The binder covers a surface of a winged helix-turn-helix transcriptional regulator from Gammaproteobacteria, formed mainly by two helices and an adjoining loop. Exposed leucines lie there among polar and charged side chains. The binder is a nanobody, numbered sequentially along its chain rather than by an antibody scheme. Structures and binding effects alike are a model's predictions, presumably sensible but not measured.

Target sequence, possibly one domain of the protein: MEQVKKLSSLFKVLSEPNRLRILTSLGLECRPVSAVIADTGLSQTNVSFHLRKLREMNLVRGEKNGSFVFYCISDHELLDLLNRFRDWSTKD

Starting nanobody: QVKLEESGGGLVQAGGSLRLSCAASERTVIGKEMAWFRQAPGAEREFVAVISTDGRRTYYADSVKGRFTISRDNAKVTVYLQMNNLKREDTAVYFCAVLKQPTLFVTTSSVEYWGQGTQVTVSS

Predicted starting complex, target first:
């Protein structure tokens, strides 16, 4: 029961199209909000809001680099799972 | 424009190793993710591996994971693919690629510049 609720919350966070676009735009990199804005074409407010939601669910992590926070996919295992899920979901 | 020149392909026996290299003509490439793709006869071009701009993070297709290693030398503006324990199904033309922008889901549509390709043939 608890695991189903947690998994459901995770899928709700990932199901928002703009949030998923933001997540995928990170690729293998750690990126500031300005780079994500440039690549997705979403507003600063929109990008910042979705990155905060992703961080709350431990899907991304923040790293300080000078005066900026850079966002990355939280770990390599998550990156692998997302890629495997894409591969599974696009099979004919 | 950016030119990508692959080398290191050839004929190799199953279980053997090859190392592919891809040199880029423009240093602007060091700021971009780079990838290898391959195309077997009669098949569509498929993803093999991708490497981050600083070379520290990588991702591999399941079919090559544990056998292939992508690396880069930004001083030489070159990306490499070390291929170990080669199998007959690895036979393909291998293409170096520069990505348009970072992306989790690397496909052929993610690619800004393609190399000419280098043939890898694995005999039994």
């Amino acid at each position: 029961m608890e695991q189903v609720k947690k998994l459901s919350s995770l899928f709700k966070v990932l199901s928002e199209p703009n949030r998923l676009r933001i997540l995928t735009s990170l690729g293998l990199e750690c990126r500031p909000v300005s780079a994500v804005i440039a690549d997705t074409g979403l507003s600063q407010t929109n990008v910042s809001f979705h990155l905060r939601k992703l961080r709350e669910m431990n899907l991304v992590r923040g790293e300080k680099n000078g005066s900026f926070v850079f966002y990355c996919i939280s770990d390599h295992e998550l990156l692998d799972l997302l890629n495997r899920f894409r591969d599974w979901s696009t099979k004919d | 424009q950016v030119k990508l020149e692959e080398s290191g392909g050839g004929l190799v026996q199953a279980g053997g190793s090859l190392r592919l290299s891809c040199a880029a003509s423009e240093r602007t490439v060091i700021g971009k993710e780079m990838a290898w793709f391959r195309q077997a006869p009669g098949a569509e071009r498929e993803f093999v591996a991708v490497i981050s701009t600083d070379g520290r993070r990588t991702y591999y297709a399941d079919s090559v994971k544990g056998r292939f290693t992508i690396s880069r030398d930004n001083a030489k503006v070159t990306v490499y693919l070390q291929m170990n324990n080669l199998k007959r199904e690895d036979t393909a033309v291998y293409f170096c690629a520069v990505l348009k922008q970072p992306t989790l889901f690397v496909t052929t549509s993610s690619v800004e510049y393609w190399g000419q390709g280098t043939q890898v043939t694995v005999s039994s």

At the outset, the binder's CDR3 lies across the target's helical residues T24, L79, L82, N83 and R86. CDR1 and CDR2 meet the target's loop at L28 and E29, and CDR2 also reaches H76 and D80. Each step modifies the best design so far and is compared with it.

## Step 1: R57A+L104V

With R57A+L104V, the nanobody is expected to be a much stronger binder. In CDR2, R57 rests against the target's L28 but brings its positive charge near the target's R61. Alanine keeps the leucine contact and removes the likely repulsion.

In CDR3, V104 retains leucine's backbone hydrogen bond with the target's T24 and its contacts with T24 and L79. It also reaches L82, and its backbone hydrogen-bonds to N83, perhaps because a shorter side chain lets the loop settle closer. This step cannot divide the credit between the replacements, and both are carried forward.

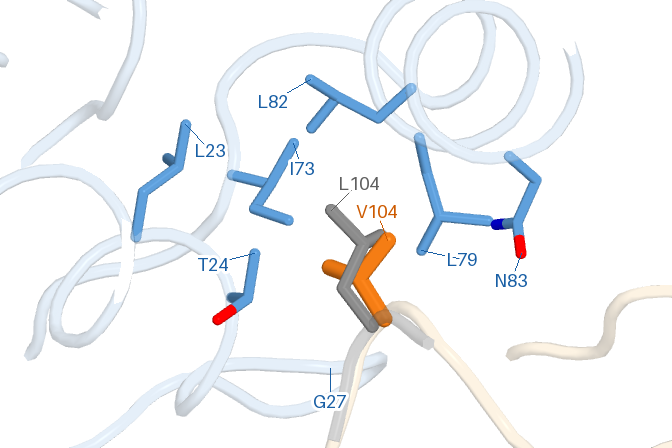
L104V near the target's T24, L79, L82 and N83, with the old side chain gray, the new one orange and target residues blue. Dashes in these pictures mark polar contacts in a single prediction; the discussion ignores those that don't recur across predictions.

## Step 2: I51W+Y59N

I51W+Y59N is predicted to destabilize the complex severely. Both positions are in CDR2, where I51 only grazes the target's L28, while Y59 spreads over H76, L79, D80 and N83 and hydrogen-bonds to D80. The variant has no reliable modelled pose. Asparagine may cover too little of the helix, or tryptophan may crowd the binder's own structure. Neither is kept.

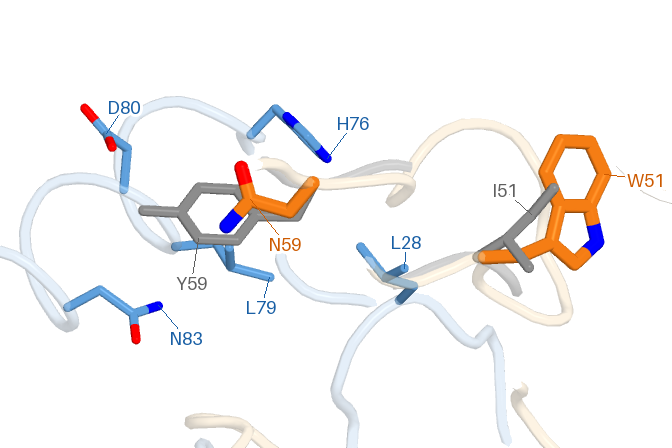
I51W+Y59N laid onto the earlier design's pose, with the target's L28, H76, L79, D80 and N83.

## Step 3: V104A+F105Y

V104A+F105Y, in CDR3, is expected to reduce affinity. A104 keeps the backbone hydrogen bonds to the target's T24 and N83 but no longer reaches L82. Y105 preserves phenylalanine's contacts with T24, L82, N83 and R86, and adds a hydrogen bond to the backbone of L82.

Elsewhere, the target's L28 loses its contact with the binder's V50 and its backbone hydrogen bond with the binder's E33. The new bond at 105 may not repay these losses, and the pair is dropped.

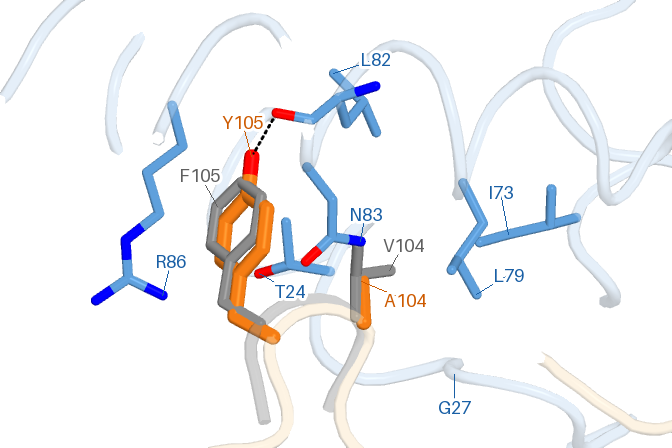
V104A+F105Y beside the target's T24, L79, L82, N83 and R86.

## Step 4: Y59V+F105Y

The combination Y59V+F105Y is predicted to be very harmful. V59 still touches the target's H76 and L79, but gives up N83 and D80, including the hydrogen bond that valine's side chain cannot make. Y105 stays against L82, N83 and R86 while leaving T24.

Other parts of CDR3 loosen too: V104 loses its backbone bond with the target's T24, Q101 leaves D39, and P102 leaves R31. The binder's E33 gains a contact with L28, but the pattern suggests a broadly poorer fit. Both replacements are discarded.

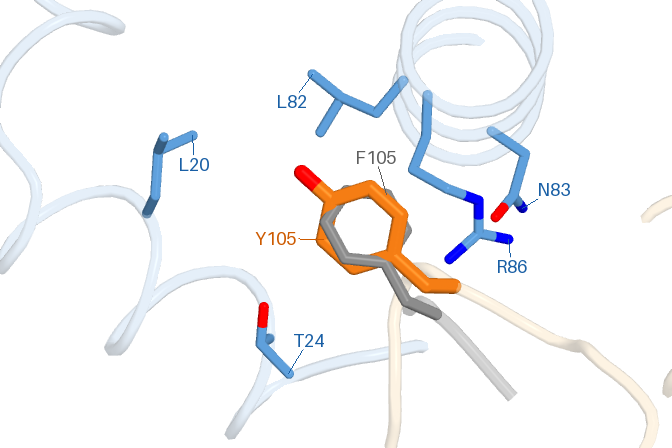
F105Y with the target's L20, T24, L82, N83 and R86.

## Step 5: T53D+V104L

T53D+V104L is expected to give a far weaker binder. T53, in CDR2, lies against the target's E29 and hydrogen-bonds to it through both backbone and side chain. Aspartate would put a negative charge beside that glutamate, while leucine restores bulk at 104, next to the target's T24, L79 and L82. Either could matter, and the model finds no dependable arrangement in which to check. T53 and V104 stay.

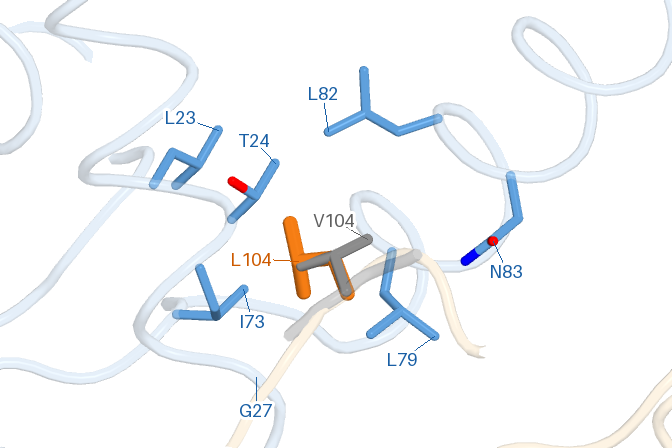
V104L among the target's L23, T24, I73, L79, L82 and N83.

## Step 6: P102S+F105L

For P102S+F105L, the prediction is a strongly destabilized complex. The binder's P102 sits against the target's E29 and R31, and F105 spans T24, L82, N83 and R86. Serine would relax proline's constraint on CDR3, and leucine would remove a broad aromatic face. These explanations are tentative because the variant cannot be placed with confidence. It is set aside.

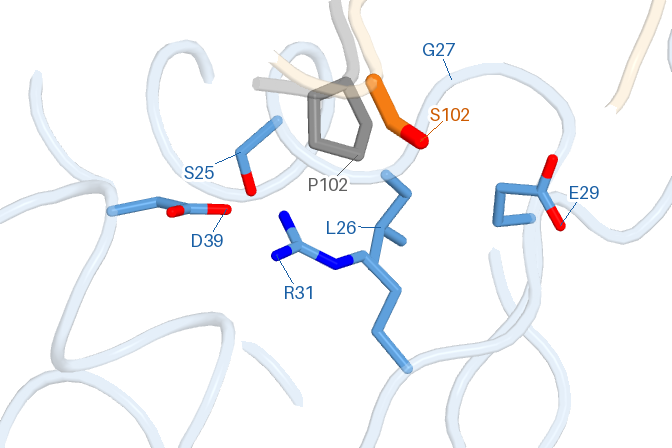
P102S near the target's G27, E29, R31 and D39.

## Step 7: Y59H

Y59H is expected to enhance affinity. Histidine keeps tyrosine's contacts with the target's L79 and D80, including a hydrogen bond to D80, while giving up H76 and N83. The binder's V50 loses touch with L28, and its framework residue D62 is no longer close to the like-charged D80.

A compact ring that can donate a hydrogen bond seems to suit this acidic spot, and relief of the repulsion may contribute. Covering more of the helix is apparently not essential. H59 joins A57 and V104 in the best design so far.

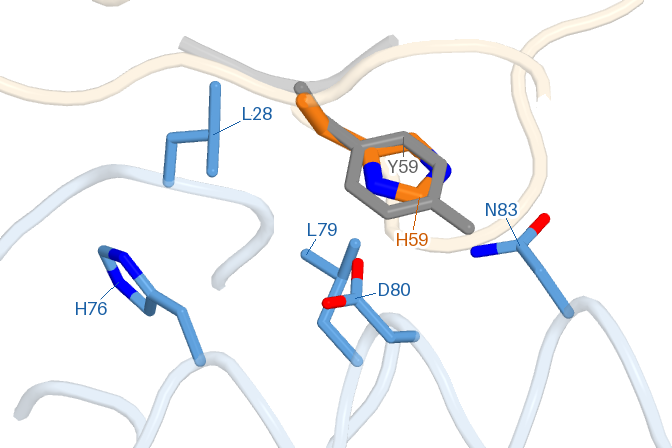
Y59H with the target's L28, H76, L79, D80 and N83.

## Step 8: T103S

T103S is predicted to be harmless, with no clear gain. In CDR3, T103 only brushes the target's T24 and G27. Serine does the same and also skims S25. Threonine's methyl group therefore seems to contribute little, and with no advantage to the replacement, T103 remains.

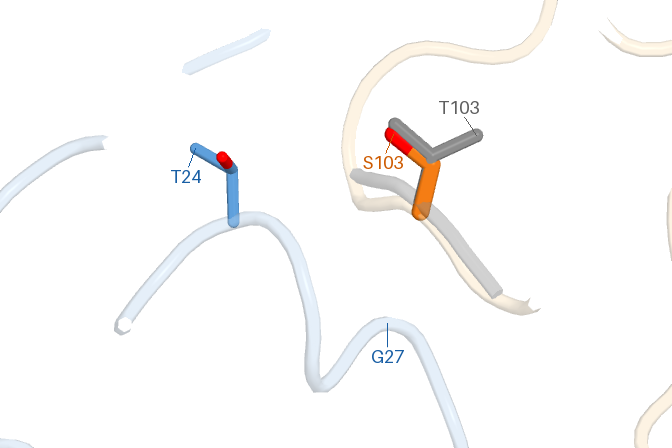
T103S beside the target's T24 and G27.

## Step 9: T58R+F105Y

T58R+F105Y is expected to reduce affinity sharply. At 58, in CDR2, threonine and arginine both make only marginal contact with the target's L28. Y105 retains phenylalanine's contacts with T24, L82, N83 and R86 and again hydrogen-bonds to the backbone of L82.

The contacts do not explain the decline. Tyrosine at 105 has now appeared in three unfavorable variants, which casts suspicion on it, but always alongside another replacement. Neither change is adopted.

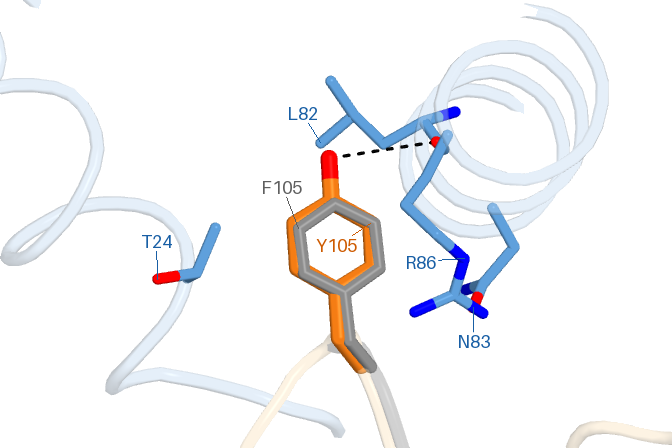
F105Y against the target's T24, L82, N83 and R86.

## Step 10: S52T+T103I

S52T+T103I is predicted to be highly harmful. S52, in CDR2, lies at the fringe of the target's L28 and E29, much as T103 does at T24 and G27. Both replacements add bulk near the target's loop, so light contact may not mean spare room. With no trustworthy pose for the variant, crowding remains a guess. The best design so far is unchanged.

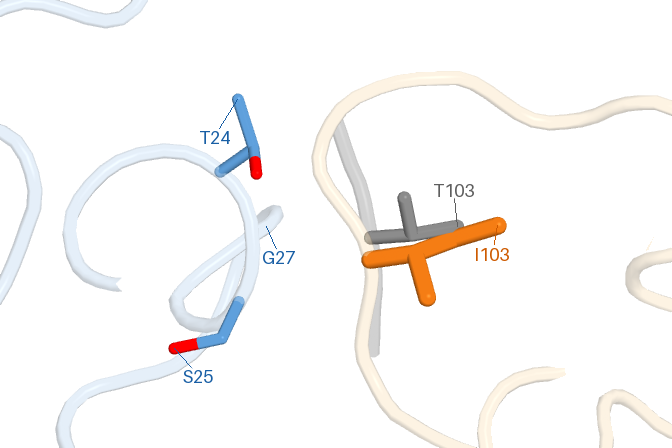
T103I laid onto the earlier design's pose, near the target's T24, S25 and G27.

## Step 11: V104L

On its own, V104L is expected to make a much weaker binder. Leucine here retains valine's contacts with the target's T24, L79 and L82 and the backbone bonds to T24 and N83. The binder's V50 even regains L28.

The contacts offer no explanation, though valine's compact, beta-branched shape may fit with less strain. This isolated reversal suggests that L104V contributes to the gain in step 1, and that leucine could account for the decline in step 5 without help from T53D. Valine is retained.

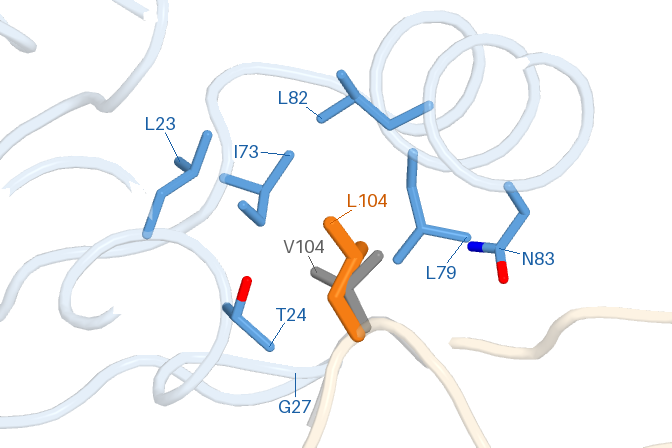
V104L with the target's L23, T24, G27, I73, L79, L82 and N83.

## Step 12: V104H

V104H is predicted to destabilize the complex greatly. Histidine keeps the backbone bond with the target's T24, touches L79 and adds a hydrogen bond to that leucine's backbone. However, it loses the packing against T24 and L82 and the bond to N83.

The disturbance spreads, with the binder's H59 leaving L79 and F105 leaving L82. A larger, polar ring seems to fit this leucine-lined site poorly and may push its neighbors away. V104 stays.

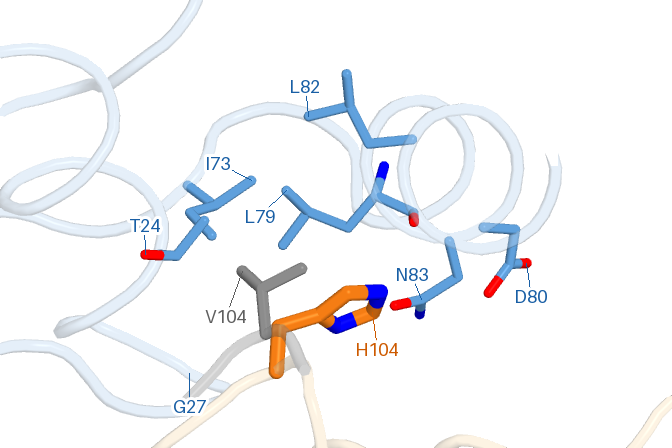
V104H beside the target's T24, L79, D80, L82 and N83.

## Step 13: T58S+P102L

With T58S+P102L, affinity is expected to be greatly reduced. The binder's T58 has only a glancing contact with the target's L28, whereas P102 rests on E29 and R31. Leucine would add bulk there and remove proline's backbone restraint. That makes it the more obvious suspect, but T58S is not tested separately and the variant's pose is uncertain. Neither is carried forward.

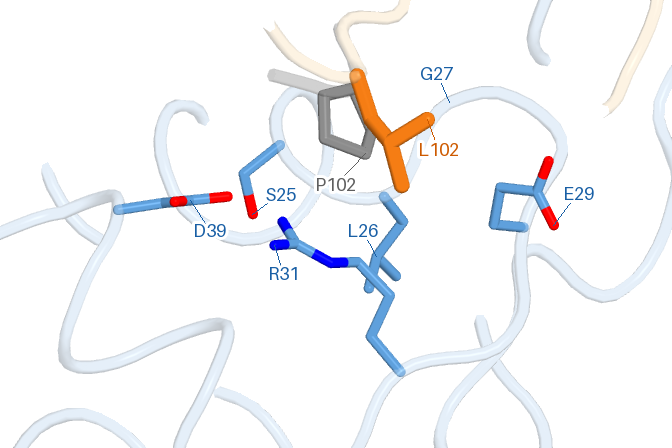
P102L near the target's L26, G27, E29, R31 and D39.

## Step 14: Q101K

Q101K is predicted to be essentially neutral. In CDR3, glutamine lies against the target's D39. Lysine preserves that contact and adds a hydrogen bond to the aspartate's backbone, but forms no salt bridge despite the opposite charges. The new bond may be worth little in competition with water. Q101 is kept.

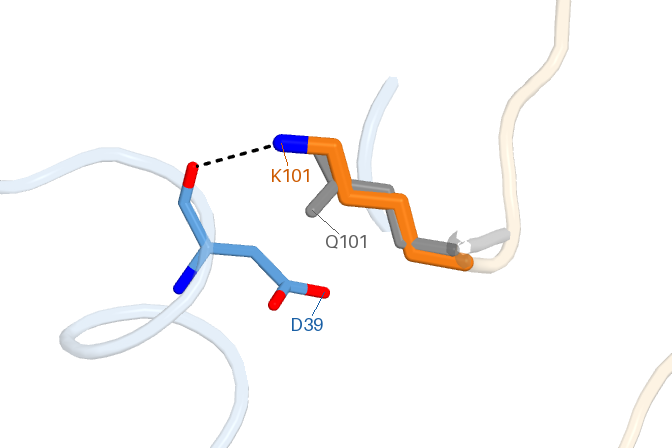
Q101K next to the target's D39.

## Step 15: P102G+T103M

The nanobody carrying P102G+T103M is expected to be a far weaker binder. Glycine removes the ring that meets the target's E29 and R31 and makes CDR3 more flexible. Methionine puts a long side chain where threonine just reaches T24 and G27.

No convincing pose emerges, as with the earlier variants lacking P102. This fits a structural role for proline without isolating it. Both replacements are dropped.

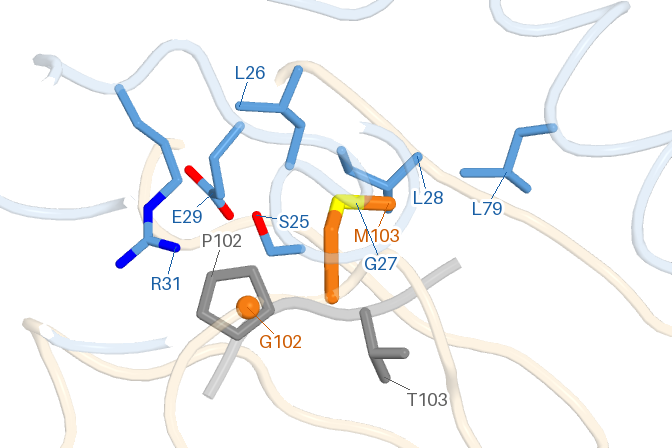
P102G+T103M laid onto the earlier design's pose, with the target's S25, G27, L28, E29 and R31.

## Step 16: S52A+T103Y

S52A+T103Y is predicted to be very harmful. Both of these binder positions gain closer contact, A52 with the target's L28 and Y103 with T24, while the binder's Q101 loses D39. Accommodating tyrosine may shift CDR3, or losing serine's hydroxyl may unsettle CDR2. The added packing does not appear to compensate, so S52 and T103 remain.

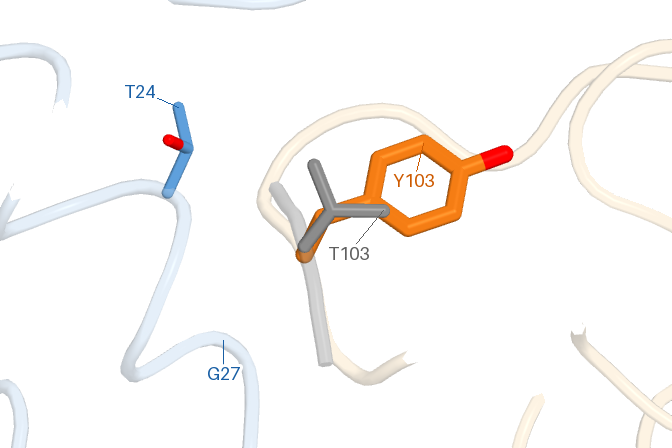
T103Y beside the target's T24 and G27.

## Step 17: S52Y+V104Y

S52Y+V104Y is expected to reduce affinity drastically. One large ring replaces a serine at the edge of the target's L28 and E29, and another replaces the valine seated against T24, L79 and L82. The model cannot settle on a binding arrangement. Crowding at 104 would agree with the leucine and histidine results, although position 52 could also be responsible. The pair is not kept.

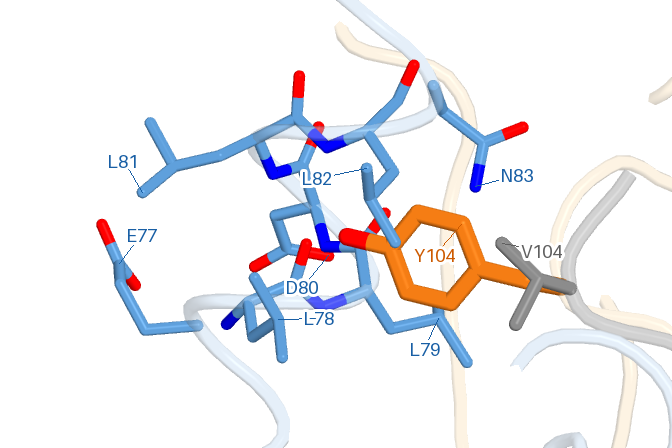
V104Y laid onto the earlier design's pose, with the target's L79, D80, L82 and N83.

## Step 18: T53R+T103L

T53R+T103L is predicted to destabilize the complex severely. Arginine might seem a natural partner for the target's E29, but the binder's T53 already hydrogen-bonds to it at short range, and a long side chain may not reproduce that geometry. Leucine also enlarges position 103 beside the target's T24 and G27. The pose is too doubtful to show either effect, and both threonines stay.

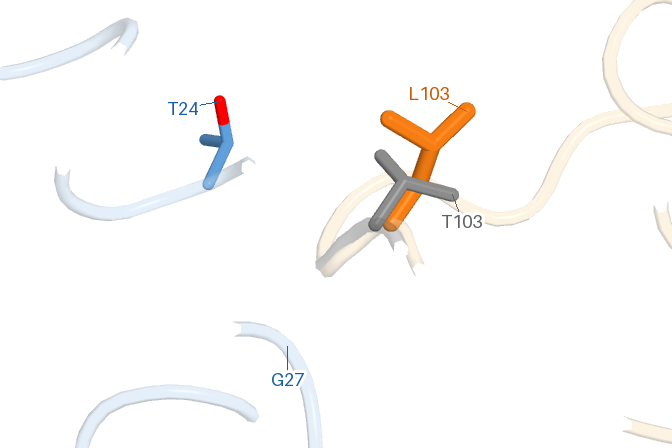
T103L near the target's T24 and G27.

## Step 19: Q101N

Q101N is expected to leave affinity about the same. The shorter amide still contacts the target's D39, just as glutamine does. Together with the lysine result, this suggests that the position tolerates polar side chains of different lengths. Q101 remains.

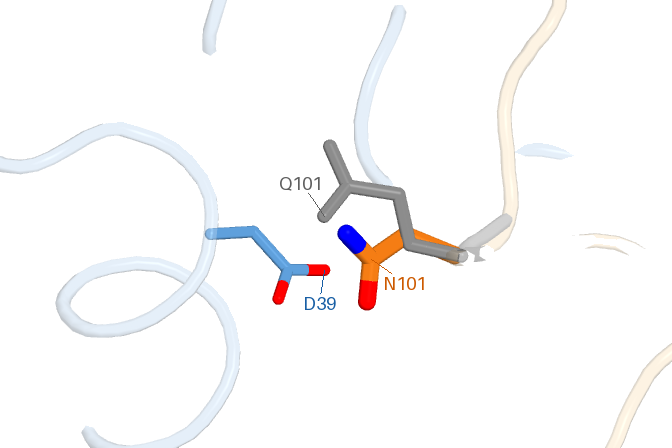
Q101N next to the target's D39.

## The resulting design

The best design overall comes from step 7 and carries R57A+Y59H+L104V. It is expected to be a much stronger binder than the starting nanobody, and its interface is modelled with confidence.

Final sequence: QVKLEESGGGLVQAGGSLRLSCAASERTVIGKEMAWFRQAPGAEREFVAVISTDGRATHYADSVKGRFTISRDNAKVTVYLQMNNLKREDTAVYFCAVLKQPTVFVTTSSVEYWGQGTQVTVSS

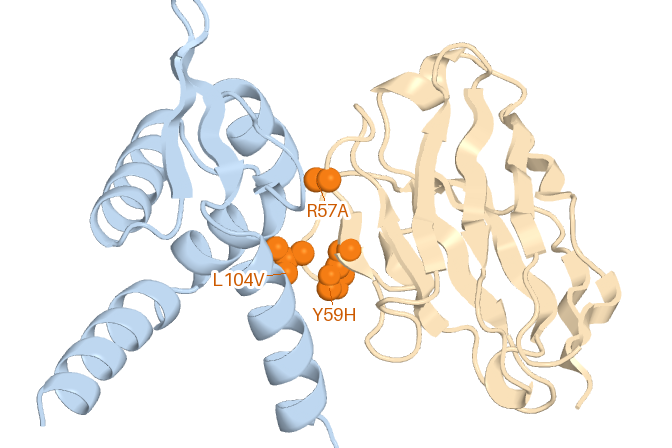
The whole final complex, with the target pale blue, the binder pale orange and side chains that differ from the start as orange spheres.

## What this target wants

At the helical patch of T24, L79, L82 and N83, the predictions favor a compact hydrophobic side chain at binder position 104, with backbone hydrogen bonds to T24 and N83. Valine is preferred to leucine and histidine in direct comparisons. Beside it, F105 provides an aromatic face that extends to the target's R86.

At the target's D80, the predictions favor histidine at binder position 59, which supplies a hydrogen bond while touching L79. The final model also has framework salt bridges from the binder's K65 to D80 and from its D62 to R84.

Along the target's loop, the favored design uses a small, uncharged A57 against L28, the hydrogen-bonding T53 at E29, and the rigid P102 against E29 and R31. The binder's E33 remains near the like-charged E29, a possible liability that no step tests. Position 101 accepts glutamine, asparagine or lysine, and 103 accepts threonine or serine.

The clearest thing to avoid is a side chain larger than valine at 104. The predictions also discourage added bulk at 52 and 103, charge at 53, arginine at 57, and replacing P102 or F105, although that evidence comes entirely from paired replacements. An extra hydrogen bond or contact does not by itself improve predicted binding on this surface, where close fit appears to matter more.